Interviewer: The target is the methanogen homoaconitase small subunit.

Its sequence is: MKLKGKAHVFSDDVDTDAIIPGAYLRTTDVYELASHCMAGIDENFPKKVNLGDFIVAGENFGCGSSREQAPISIKYLGISAIIAESFARIFYRNSINLGVIPIECKNISKHVKTGDLIELDLENKKIILKDIVLECTVPTGKAKEIIDLGGLINYAKAQMG

The starting binder is: SAAARAEELIRQFQSPARFKDAKPDEIQVLKNGFQFLLQEIEALGLDIDFESFERRLEEVETAEELQRLVAELQAEVRRQ

Computed backbone of the complex, before any changes:
Amino acid sequence: MKLKGKAHVFSDDVDTDAIIPGAYLRTTDVYELASHCMAGIDENFPKKVNLGDFIVAGENFGCGSSREQAPISIKYLGISAIIAESFARIFYRNSINLGVIPIECKNISKHVKTGDLIELDLENKKIILKDIVLECTVPTGKAKEIIDLGGLINYAKAQMG
Amino acid sequence: SAAARAEELIRQFQSPARFKDAKPDEIQVLKNGFQFLLQEIEALGLDIDFESFERRLEEVETAEELQRLVAELQAEVRRQ
Repeated sequence: MKLKGKAHVFSDDVDTDAIIPGAYLRTTDVYELASHCMAGIDENFPKKVNLGDFIVAGENFGCGSSREQAPISIKYLGISAIIAESFARIFYRNSINLGVIPIECKNISKHVKTGDLIELDLENKKIILKDIVLECTVPTGKAKEIIDLGGLINYAKAQMG
Repeated sequence: SAAARAEELIRQFQSPARFKDAKPDEIQVLKNGFQFLLQEIEALGLDIDFESFERRLEEVETAEELQRLVAELQAEVRRQ
């Protein structure tokens, strides 16, 4: 399966407050959360995203406090996957449980700028750029099944039926 | 059921507060959300012409137009 979209590049140590500031945590409206995705860094980010685009980041994406609203805001904005050099452990797990694909790729920040077209080949574990192909780590096994069904809740319902 | 799940997804998207004061530059965010909604409902396996909704979505310019498209999707789900 291949995913294509434009890159939106961020730095190392993008924490959950940068992804979804605390001021927005009182709402249960997932689309309202999405409209404020990355508001800690760029209030206009949601207006720049087309369905299927990628967040690209450095090390420790999703660090800081545990906020399920952070991967929720990313999911409902229509981001296909997050490609980072590394993820905070809890954010990684929460992303999978919500059906957001966390992709690890060392050195991705050296090869990608905002606006670049990315092709993500999940089956072959490749990130295809204009002039280079990079290896990446994709979720496998149960994590992949959860992502393919759109999250842990849907996965649990499929097991029950 | 798949239809019941789809209705829940539509209800969550269709919050009146979201559409009441939407500005022109906010319509694209709403359109992205609707396109995501279509993909989630399609994954449930319902017999709906999602390509028709996707084509119509491209022509949407206002929150009112989007709300009508949401209502039509809801009607299709209820016919399941």

Designer: Every structure here, and every gain, loss or lack of change in binding, is computed rather than measured.

Interviewer: What happens with the first candidate, G33P/F36Q?

Designer: Predicted binding is reduced. Neither it nor the starting binder can be placed reliably on the target, so contacts offer no explanation. Both swaps lie in helix 2, which proline may distort, but their effects can't be separated.

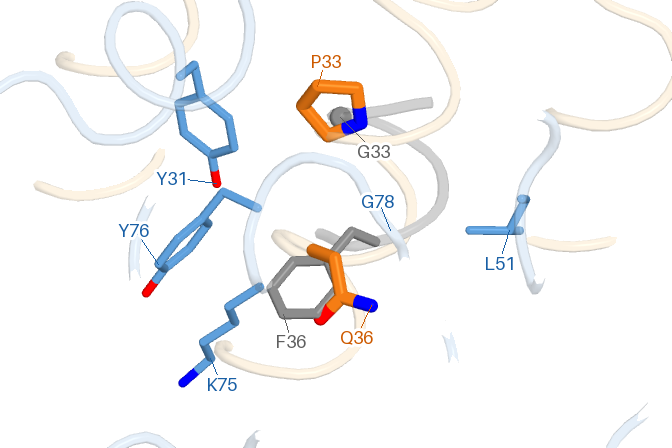
G33P/F36Q, with old side chains in gray, new ones in orange, and target Y31, L51, K75 and Y76 in blue. These views use one predicted model apiece and draw its polar contacts as dashes; the description keeps to bonds found in a majority of the models.

Interviewer: What about S52D, in helix 3?

Designer: Predicted binding is essentially unchanged. The aspartate makes no lasting contact with the target, and the starting binder remains the incumbent.

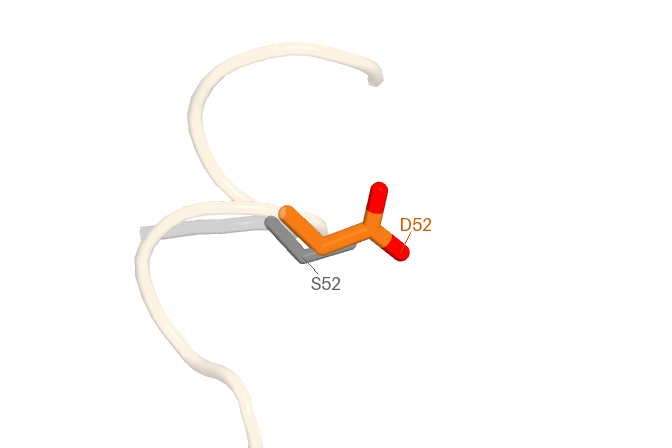
S52D, with no target residue near enough to show.

Interviewer: And Q12M/D25M?

Designer: Predicted affinity is lower. Polar residues in helices 1 and 2 become hydrophobic, but with no dependable pose before or after, the cause is unclear.

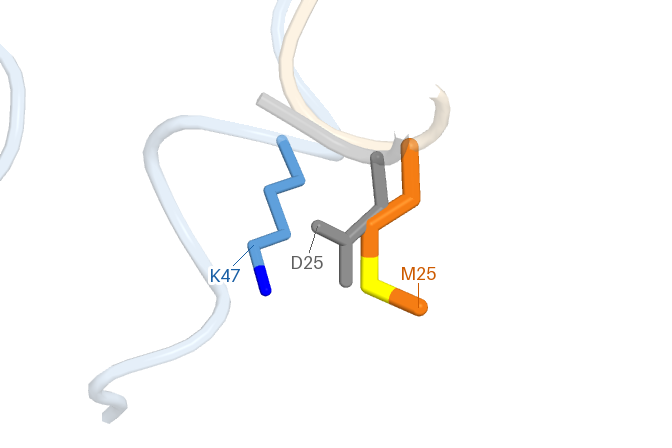
D25M beside target K47.

Interviewer: How does F13W/S15R fare?

Designer: It reduces predicted binding. Helix 1 gets a larger ring and a loop gets a positive charge. The binder's placement stays uncertain, so I can't point to a contact.

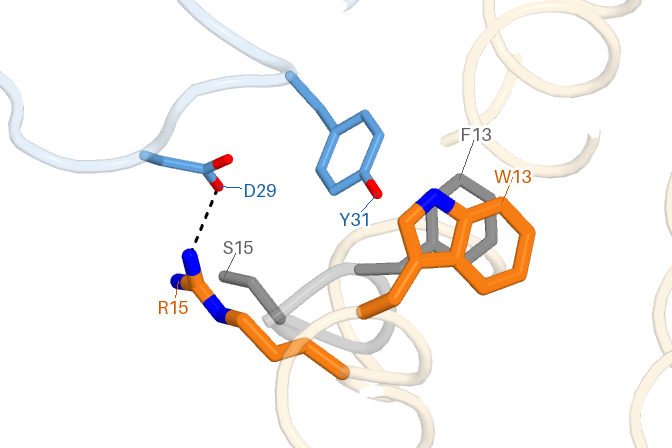
F13W/S15R with target D29 and Y31.

Interviewer: What does F36R do?

Designer: Predicted binding is improved, and this candidate becomes the incumbent. There is now a credible pose, in which R36 on helix 2 lies against target Y76 and G78 and hydrogen-bonds to the backbone of K75 and I79. Arginine can donate hydrogen bonds to backbone carbonyls, as phenylalanine cannot, which probably helps anchor the helix.

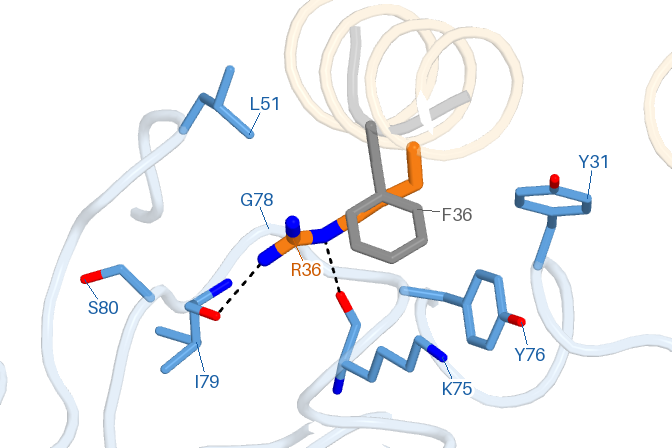
F36R among target K75, Y76, G78 and I79.

Interviewer: What comes of V29A on that background?

Designer: Predicted affinity is much lower. The binder's V29, in helix 2, rests on target P46, and with alanine the pose becomes uncertain. A lone methyl group is probably too small to maintain that hydrophobic contact.

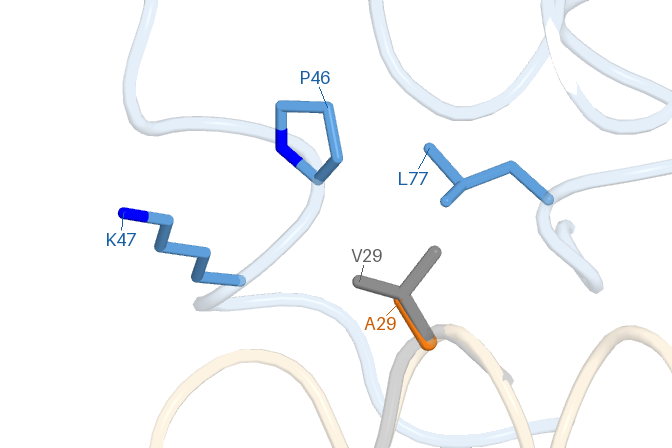
V29A laid onto the earlier design's pose, with target P46, K47 and L77.

Interviewer: And G33I/Q35V, in the same helix?

Designer: Predicted binding is reduced. In the incumbent, G33 only grazes target Y31 and Y76, while Q35 leans on target L51. The candidate has no clear placement. Isoleucine might crowd the aromatic rings, or valine might lack glutamine's reach, but neither swap is tested alone.

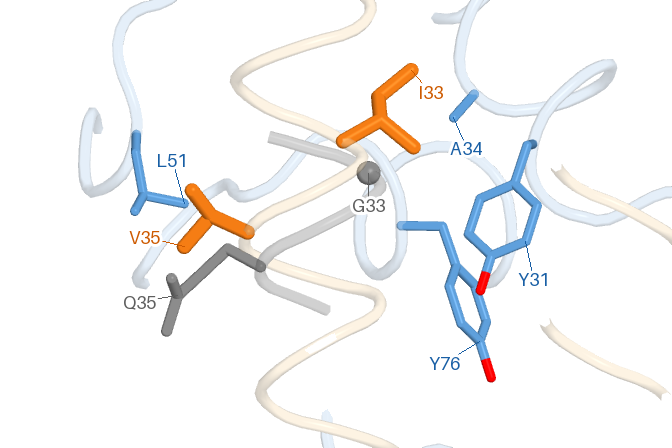
G33I/Q35V with target Y31, A34, L51 and Y76.

Interviewer: What is the result for V29W/R36Y?

Designer: Predicted binding is greatly reduced. No reliable pose remains to preserve V29's contact with target P46 or R36's bonds to the target backbone. Tryptophan may be too bulky, and tyrosine may be a poor substitute for arginine's hydrogen-bonding group. Either or both could be responsible.

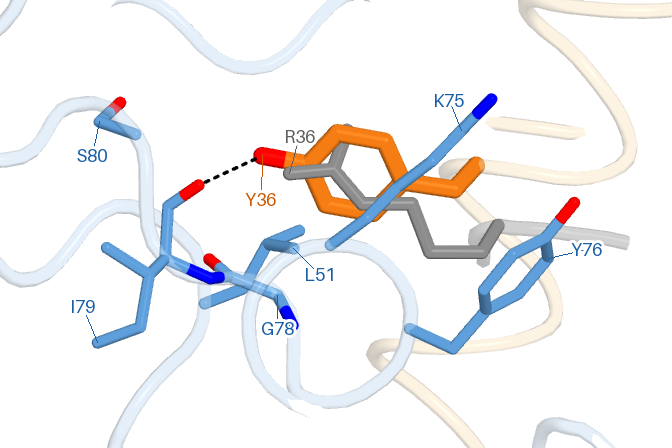
R36Y with target K75, Y76, G78 and I79.

Interviewer: How about R18N, in a loop?

Designer: Predicted affinity is far lower. The binder's R18 forms a salt bridge with target D29 and lies against Y31, whereas the asparagine version has no settled placement. Being short and neutral, asparagine presumably supplies neither the reach nor the charge.

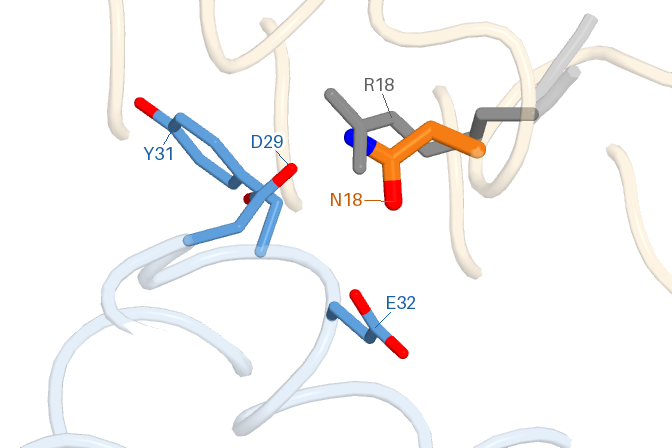
R18N near target D29, Y31 and E32.

Interviewer: What happens with D25E/N32S?

Designer: The pair sharply reduces predicted binding, and the pose becomes unreliable. In the incumbent's helix 2, D25 forms a salt bridge with target K47, and N32 hydrogen-bonds to the target backbone at V49, L51 and L77. Glutamate keeps the charge but adds length, while serine gives up an amide that can both donate and accept hydrogen bonds. Both changes could matter.

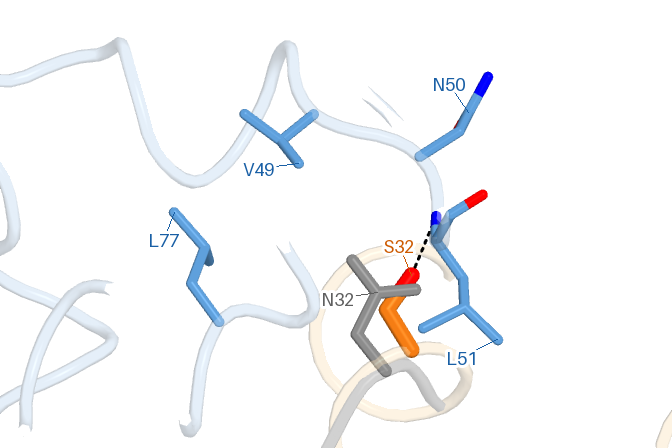
N32S with target V49, N50, L51 and L77.

Interviewer: And N32S/G45S?

Designer: Again predicted affinity is much lower, with no trustworthy pose. The binder's G45 sits in a loop and has no persistent target contact. Since both candidates share N32S, I suspect the loss of asparagine's backbone bonds, although that swap is never isolated.

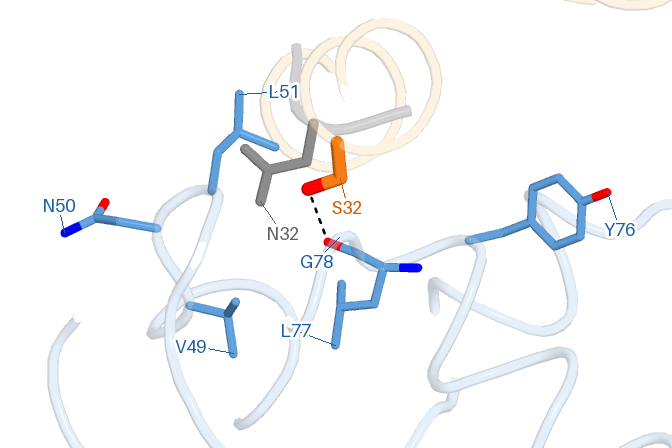
N32S with target V49, L51, Y76, L77 and G78.

Interviewer: What does Q12E do in helix 1?

Designer: Predicted binding is reduced. The binder's Q12 just brushes target D29 and Y31, and glutamate leaves the pose in doubt. Its shape is nearly the same, so repulsion from target D29 is a plausible cause here.

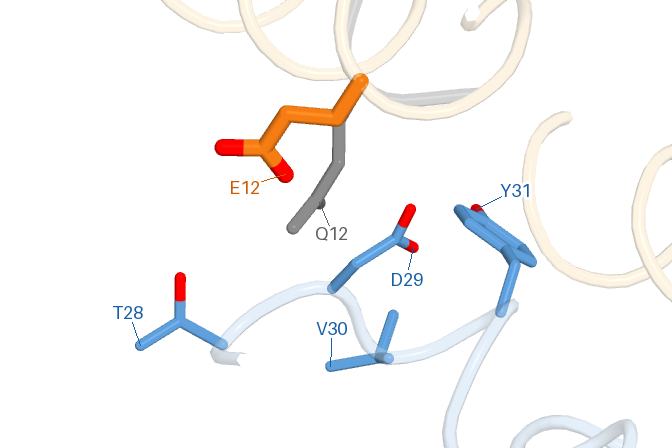
Q12E near target T28, D29, V30 and Y31.

Interviewer: How does D25N/E26K fare?

Designer: Predicted binding is greatly improved, making this the incumbent, with F36R retained. Previously, binder D25 paired with target K47, which E26 hardly reached. Now the pose shifts. N25 hydrogen-bonds to the target backbone at S35, E43 and K47 and nestles against S35 and P46. K26 forms salt bridges with target D29 and E32 while lying along Y31, E32 and S35.

Elsewhere, binder Q28 gains contact with target K47 and a hydrogen bond to the V49 backbone, and binder R18 settles against target D29. Binder V29 leaves target P46, R36 leaves target Y76, and R5 is no longer near the like charge of target K157. Lysine appears to suit the acidic patch and asparagine the nearby backbone, but the gain belongs to the pair.

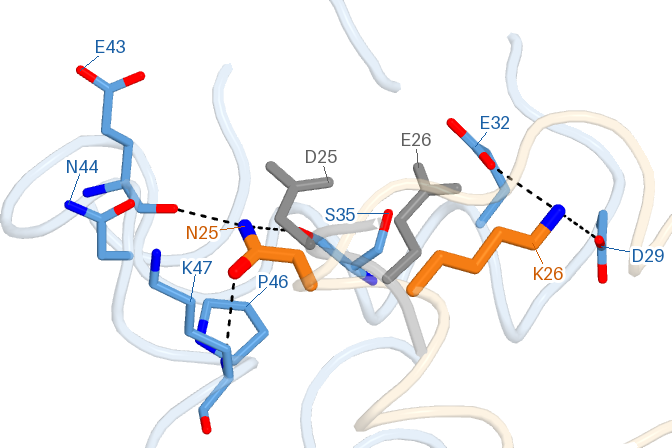
D25N/E26K, with the old binder laid onto the new pose, among target D29, E32, S35, E43 and K47.

Interviewer: What about N25E from there?

Designer: Predicted affinity is much lower. Glutamate touches target K47 but loses asparagine's backbone hydrogen bonds, probably because a carboxylate cannot donate to carbonyls. K26 is still in the binder, so position 25 matters in its own right.

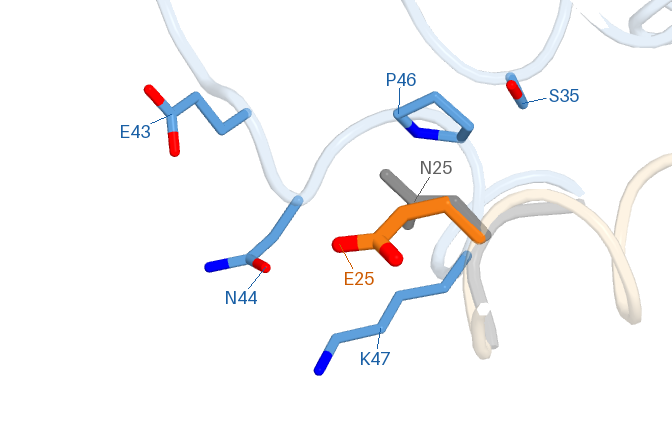
N25E with target S35, E43, P46 and K47.

Interviewer: And R68A, in helix 4?

Designer: Predicted binding is about the same. Neither residue holds a contact with the target, so this charge seems dispensable. The incumbent stays.

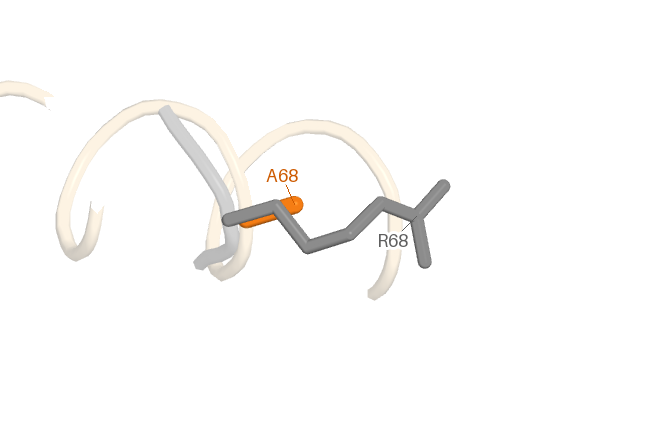
R68A, with no target residue within drawing range.

Interviewer: What comes of A63G, also in helix 4?

Designer: It leaves predicted binding essentially unchanged and is not kept. Neither alanine nor glycine engages the target steadily. Binder R18 loses its close packing against target D29, with no evident cost.

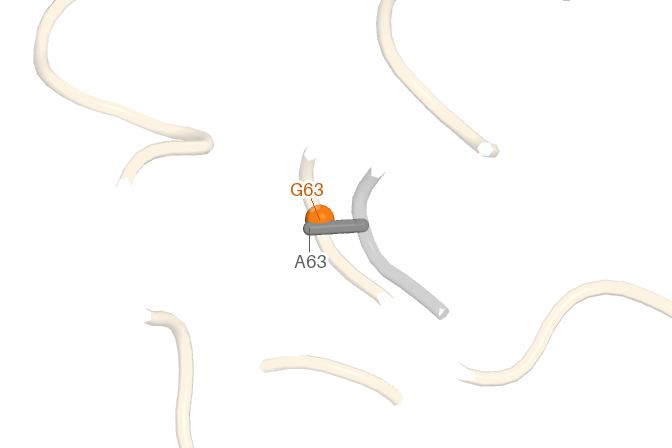
A63G, with no target residue close enough to appear.

Interviewer: What does Q14L do?

Designer: Predicted affinity is much the same. This helix 1 position makes no consistent target contact with either side chain, so leucine presumably has nothing to bury itself against. The incumbent keeps Q14.

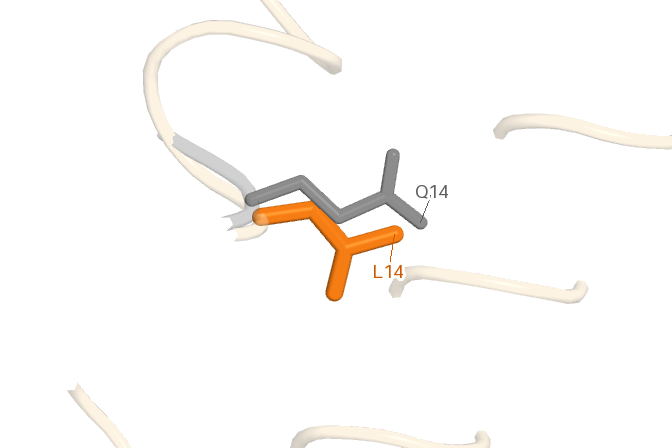
Q14L, with no target residue near enough to draw.

Interviewer: Which design is best overall?

Designer: The one carrying D25N/E26K/F36R. Its predicted binding is greatly improved over the start, and its interface is modelled with confidence.

Its sequence is: SAAARAEELIRQFQSPARFKDAKPNKIQVLKNGFQRLLQEIEALGLDIDFESFERRLEEVETAEELQRLVAELQAEVRRQ

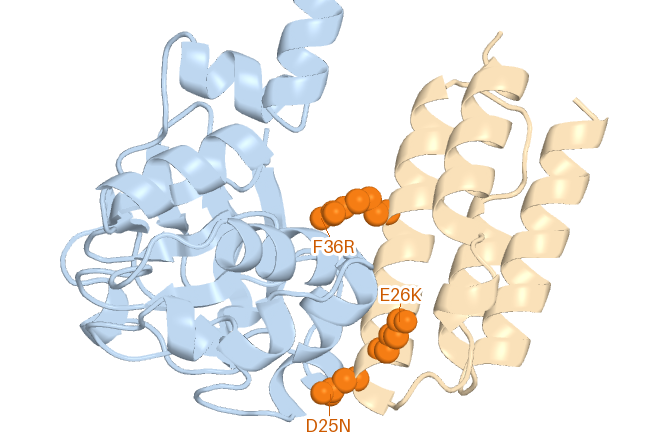
The whole final complex, with the target pale blue, the binder pale orange, and the side chains changed by D25N/E26K/F36R as orange spheres.

Interviewer: So what does this target want from a binder?

Designer: The predictions favor side chains on helix 2 that hydrogen-bond to the target's backbone: the amides of N25, Q28 and N32, and the arginine at 36, which in the final pose bonds to target K75 and rests on L51. They also favor long, positive side chains at binder positions 18 and 26, both facing target D29, with K26 also reaching target E32.

Packing completes the interface. The binder's hydrophobic F13, V29 and L30 gather around target Y31, with V29 also meeting target A34 and S35, while binder Q35 lies against target L51.

The predictions argue against shrinking binder positions 18 or 29, and probably 32, and against glutamate at 12 or 25. At 36, arginine does better than phenylalanine. The swaps tried at 14, 52, 63 and 68, which lack lasting target contacts, make little difference to predicted binding.